A lone tryptophan, set in a loop between acidic residues, marks the site where a nanobody meets its target, a DUF4926 domain-containing protein. The structures here are predictions, and every statement about binding is drawn from them rather than from measurement.

Target sequence: MNEVTNPELGAELGLAPGDTVEMVTDEWDFVAEKGERGKITHFLLDAGTTFVYVLFGDAHFPFTADEIKKVEVGQ

Starting nanobody: QVQLQESGGGLVQAGGSLRLSCAASGSITGFLMATWYRQAPGKQREWVATMTFLGSTDYASSVEGRFTLSRDNAKNTVYLQMNSLKPEDTAVYYCNLRRGKDNYWGQGTQVTVSS

Computed backbone of the complex, before any changes:
Amino acid sequence: MNEVTNPELGAELGLAPGDTVEMVTDEWDFVAEKGERGKITHFLLDAGTTFVYVLFGDAHFPFTADEIKKVEVGQ
Amino acid sequence: QVQLQESGGGLVQAGGSLRLSCAASGSITGFLMATWYRQAPGKQREWVATMTFLGSTDYASSVEGRFTLSRDNAKNTVYLQMNSLKPEDTAVYYCNLRRGKDNYWGQGTQVTVSS
């Protein structure tokens, strides 16, 4: 329900606000190209799906976990 | 099962306004997100705006302050109010609705802004 930062939702996915993620699909290429990196801002639970809000440049957009991957330190 | 129809496009002079509609057919209750994107001739698709079912909105910097999302849940319709239109806003505008992991895509409506 809430769009306020909800780190518990992210923790269940191994994700946290401030994490760097990389786009892994072409489906949303009007938001970010595949391989482009962005920062997680917050999480939204909606209809049983956790959405991960990510900032790619000035585009702020919710993704499902399978549309992005966490970038580990040193990548 | 869900079909999307964009409408409200047309020819307008610079400085003018248009309101685009994205109407979902079929029984869809509580669609979660609506996104508008656009594509001008010879250009890549460009994100314009997204609204969640909670009403939170985000806009591309190129349209912020000029475009406003709204919705009418009784009509299962999302609107994009476009004010202070510029020639660079000329494009086919598309809507996307997202419900959980399902995505529904419309076929677009043409907006042409003359100088």

Numbering is sequential along each chain, not by an antibody scheme. Initially, CDR3 covers that tryptophan, target W28, while framework residues Y37, R45, W47 and W105 surround target F30. CDR1 and CDR2 lie against the target strands bearing F51, F61 and P62. Each mutant is compared with the baseline, the best design so far.

## Position 53

F to A at position 53, in CDR2, is predicted to strengthen binding. The phenylalanine rests against target D46, which alanine only grazes. Removing a hydrophobic ring from beside a carboxylate may leave the charge better solvated. This mutant becomes the baseline.

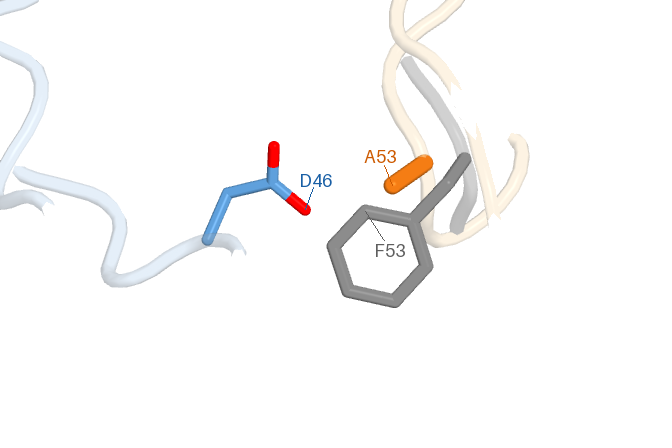
F to A at position 53 beside target D46, with the old side chain gray, the new one orange and target residues blue. In every panel, a dashed line is a polar contact in that particular model; the text follows the consensus of the predictions, so the two can differ.

## Position 54

L to S at position 54 is expected to reduce affinity. Leucine contacts target E3 and L44, whereas the small, polar serine finds no lasting partner. Binder D58 also loses its hydrogen bond to target H60, suggesting that leucine steadies CDR2. Leucine stays.

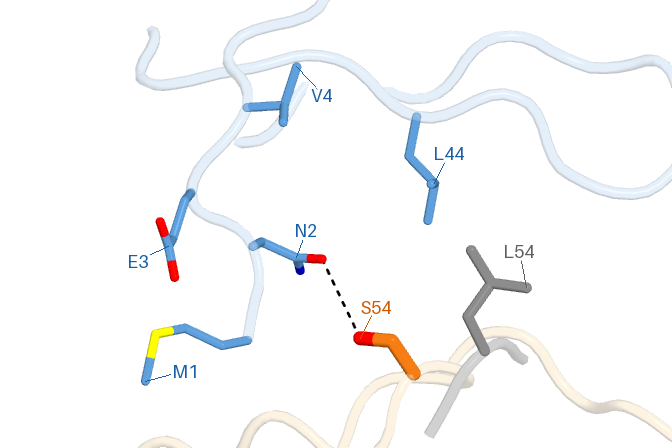
L to S at position 54, near target E3, V4 and L44.

## Positions 99 and 100

With R to N at position 99 and G to I at position 100, computed binding goes down. Both original CDR3 residues only skim the target, yet the nanobody shifts, and binder M33 trades target F51 for W28 and F61. The cost may be indirect, through altered loop shape. Neither mutation is kept.

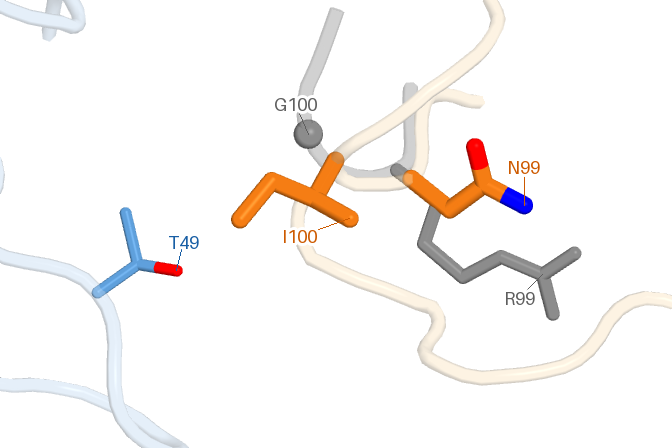
R to N at position 99 and G to I at position 100, overlaid in the new pose near target T49.

## Positions 33 and 54

M to W at position 33 with L to R at position 54 makes predicted binding much weaker. Tryptophan retains methionine's contacts with target F51 and P62, reaches L44 and Y53, and hydrogen-bonds to D46. Arginine, however, replaces none of leucine's packing. Either mutation could be responsible, and both are dropped.

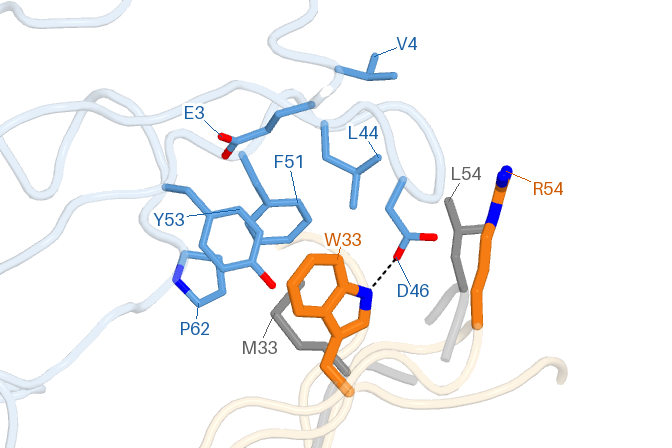
M to W at position 33 and L to R at position 54, with target E3, L44, D46, F51, Y53 and P62.

## Positions 54 and 58

L to I at position 54 and D to E at position 58 are together predicted to weaken binding greatly. Isoleucine keeps target L44 but loses E3, and glutamate touches target H60 without aspartate's hydrogen bond. Even conservative mutations can apparently upset the local fit. The baseline stands.

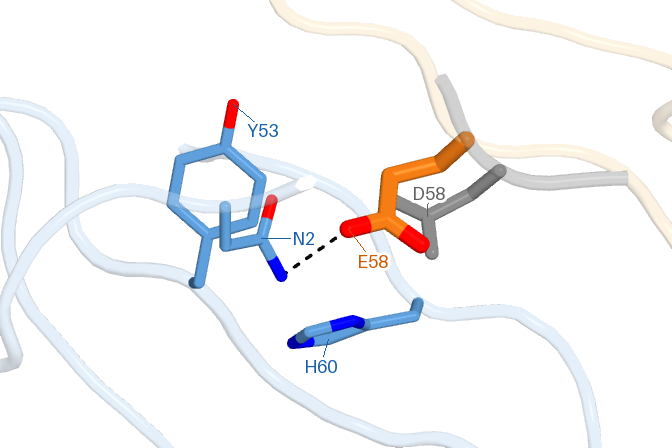
D to E at position 58, with target Y53 and H60.

## Positions 33 and 103

M to R at position 33 with N to Y at position 103 is expected to enhance affinity. Like methionine, arginine lies against target F51 and P62, but it adds F61, a hydrogen bond to the P62 backbone and a salt bridge to E67. Tyrosine preserves asparagine's contact with target W28 and also hydrogen-bonds to E67.

Engaging this acid plausibly helps, though neither mutation can be credited alone. The nanobody repositions, bringing its L32 onto target T49 and F51 and its T52 into a hydrogen bond with target D46. Both mutations join the baseline.

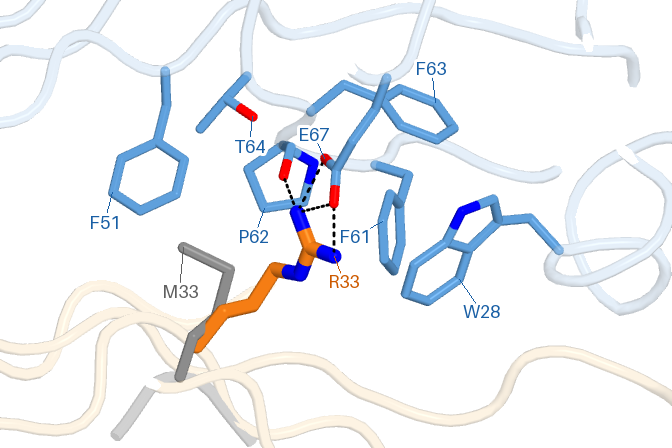
M to R at position 33, overlaid in the new pose among target F51, F61, P62 and E67.

## Positions 32 and 103

After L to P at position 32 and Y to F at position 103, computed binding falls sharply. No reliable complex emerges, so explanations are tentative: proline may distort CDR1, and phenylalanine lacks the hydroxyl that bonds to target E67. Both are discarded.

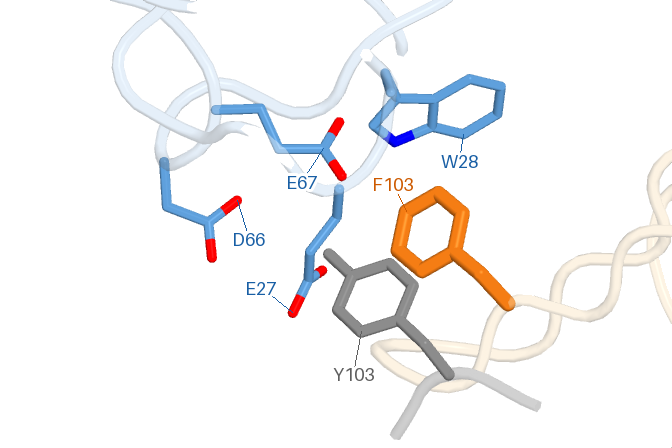
Y to F at position 103, near target W28 and E67.

## Positions 33 and 56

R to F at position 33 with S to A at position 56 leaves predicted binding greatly reduced. In a shifted pose, phenylalanine meets target L44, F51, Y53 and P62 but cannot reproduce arginine's polar bonds. Position 56 is peripheral with either side chain, making arginine's loss the likelier cause. The baseline is retained.

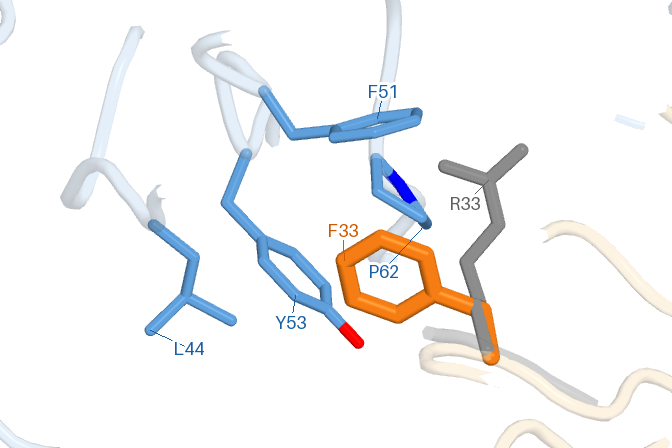
R to F at position 33, overlaid in the new pose with target L44, F51, Y53 and P62.

## Position 54 revisited

On the current baseline, L to S at position 54 is predicted to weaken binding severely. Leucine now lies against target D46 and A47, with a backbone hydrogen bond to D46. The serine mutant cannot be placed reliably, suggesting that leucine's bulk helps seat the loop. It is set aside.

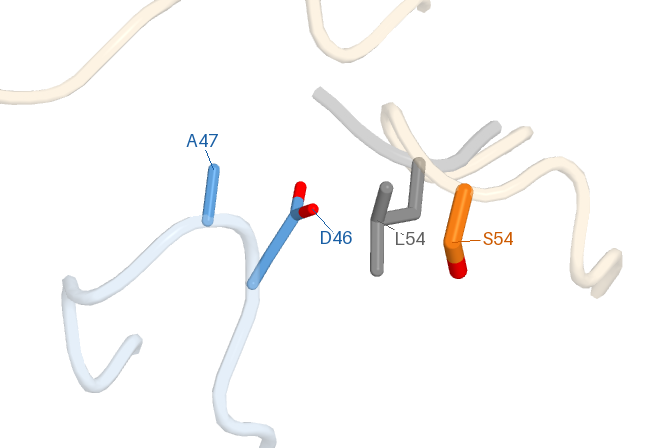
L to S at position 54, beside target D46 and A47.

## Positions 33 and 54 revisited

Combining R to S at position 33 with L to A at position 54 gives far weaker predicted binding. Serine reaches only target P62, and alanine makes no persistent contact. As the nanobody moves, its W47 loses the backbone hydrogen bond to target F30. Shortening both side chains probably removes anchors, and neither mutation is adopted.

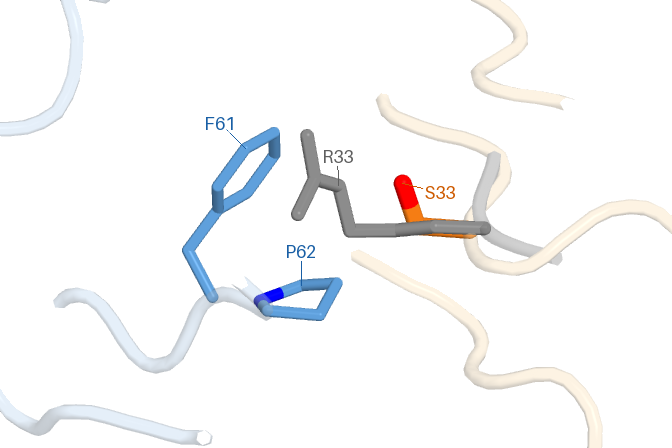
R to S at position 33, overlaid in the new pose with target F61 and P62.

## Positions 50 and 54

T to D at position 50 plus L to A at position 54 is expected to reduce affinity greatly. Threonine sits against target F61 and P62, a nonpolar patch probably ill-suited to a carboxylate, while alanine lacks leucine's reach. The mutant has no dependable pose and is dropped.

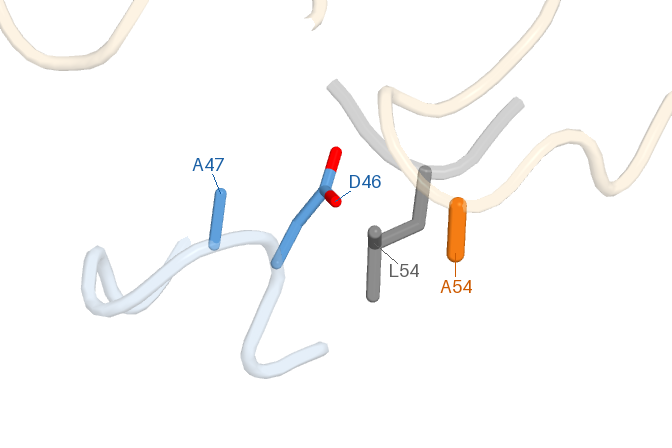
L to A at position 54, beside target D46 and A47.

## A ring at position 54

With L to F at position 54, computed binding drops steeply. The complex becomes uncertain, although both residues are hydrophobic. The space by target D46 and A47 may therefore select for shape. Leucine remains.

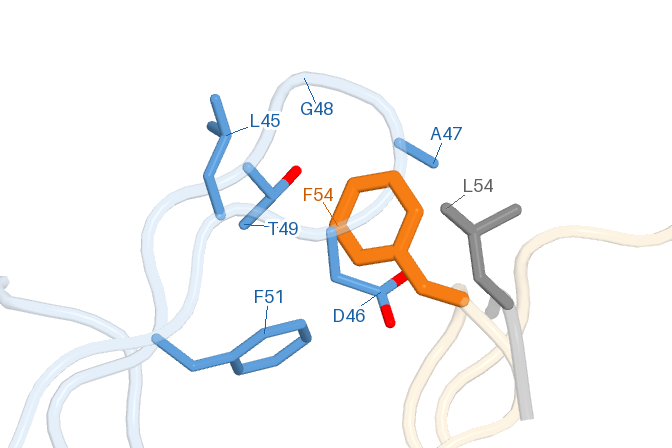
L to F at position 54, overlaid on the baseline pose near target D46, A47 and T49.

## Positions 50 and 103

T to R at position 50 and Y to T at position 103 make predicted binding much weaker. No trustworthy pose shows why. Arginine may crowd target F61 and P62, and threonine is probably too short to span target W28 and E67 as tyrosine does. Neither is carried forward.

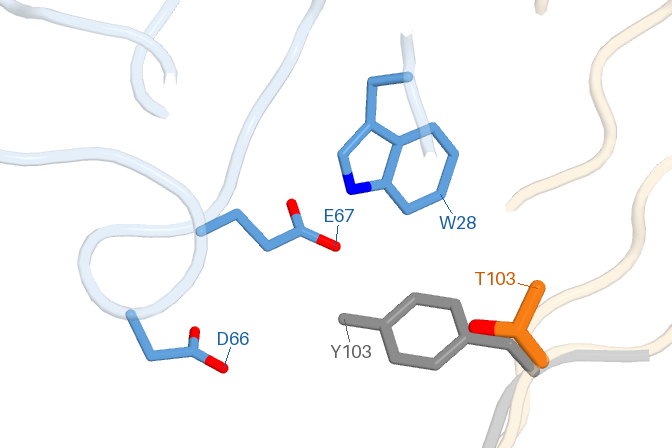
Y to T at position 103, overlaid on the baseline pose near target W28, D66 and E67.

## Position 98

R to P at position 98 is predicted to weaken binding substantially. This CDR3 arginine hydrogen-bonds to target T64 and forms salt bridges with D66 and E67, whereas proline holds no stable contact. Lost charge pairing is the likely cause, perhaps compounded by backbone strain. Arginine is retained.

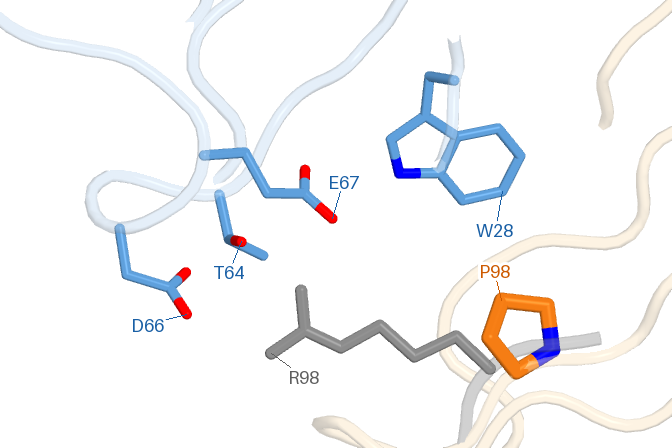
R to P at position 98, with target W28, T64, D66 and E67.

## Positions 32 and 50

For L to F at position 32 with T to A at position 50, predicted binding is sharply reduced. The nanobody's placement is unresolved. A ring may fit target T49 and F51 less well than leucine, and alanine offers target F61 and P62 less surface. The baseline holds.

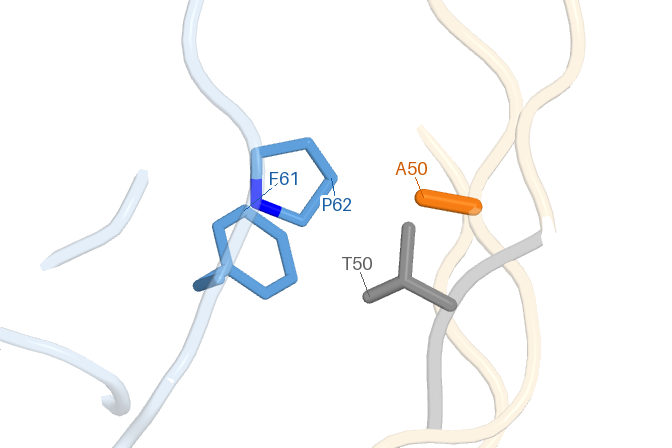
T to A at position 50, beside target F61 and P62.

## Positions 50 and 52

T to L at position 50 with T to Y at position 52 is expected to reduce affinity markedly. Leucine keeps target F61 and P62, while tyrosine adds target L44 and hydrogen-bonds to Y53 instead of D46. Binder W47, however, loses its packing and backbone bond with target F30, so the extra bulk may lever the framework away. Both mutations are rejected.

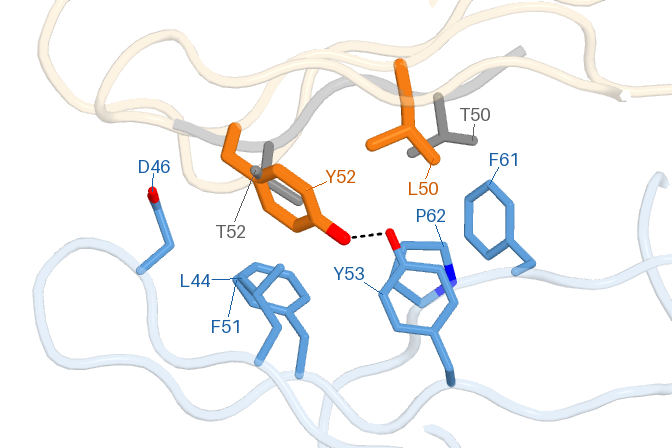
T to L at position 50 and T to Y at position 52, with target L44, D46, F51, Y53, F61 and P62.

## Positions 52 and 58

With T to L at position 52 and D to E at position 58, computed binding goes up. Leucine gives up threonine's hydrogen bond to target D46 but nestles against D46, F51 and P62. Glutamate reaches target Y53 and H60, which aspartate only brushes in this pose, and hydrogen-bonds to H60. Its earlier appearance in a poorer mutant suggests that the pose or the accompanying mutation matters. Both mutations are kept.

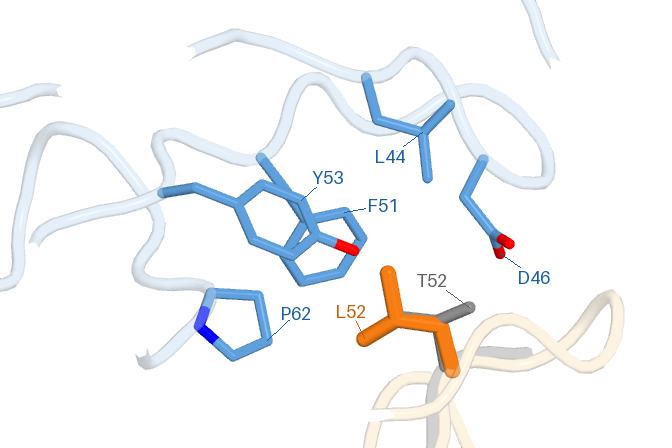
T to L at position 52, among target L44, D46, F51, Y53 and P62.

## What the predictions favor

The best design, predicted to bind far more strongly than the start, carries R33, L52, A53, E58 and Y103.

Its sequence: QVQLQESGGGLVQAGGSLRLSCAASGSITGFLRATWYRQAPGKQREWVATMLALGSTEYASSVEGRFTLSRDNAKNTVYLQMNSLKPEDTAVYYCNLRRGKDYYWGQGTQVTVSS

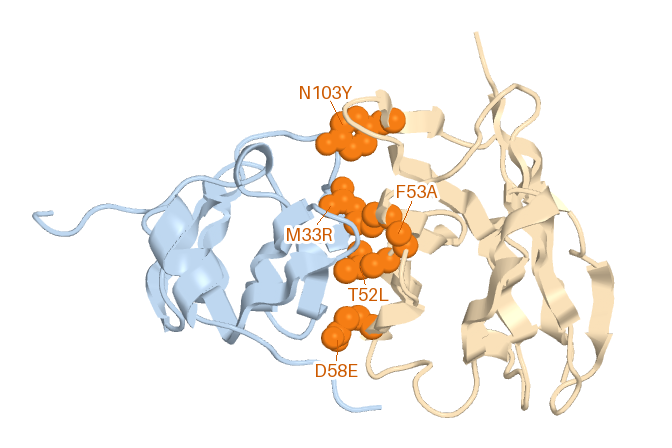
The final complex, with the target pale blue, the binder pale orange and the mutated side chains as orange spheres.

The predictions favor a binder that covers the target's aromatic surface and pairs with its acidic edge. Binder R33, R98 and Y103 converge on target E67, supplying positive charge and hydrogen-bond donors, although only R98 is tested alone. Framework aromatics Y37, W47 and W105 enclose target F30.

Along the target's strands, modest side chains are preferred at binder positions 32 (leucine), 50 (threonine), 52 (leucine) and 53 (alanine), with glutamate at 58 reaching target H60. Apart from alanine, these preferences rest on paired mutations. Position 54 favors leucine specifically, since every mutant replacing it has weaker predicted binding.

The predictions argue against proline at 32 or 98, aromatic or small residues at 33, charge at 50, and added CDR2 bulk that gains local contacts while drawing binder W47 away from target F30.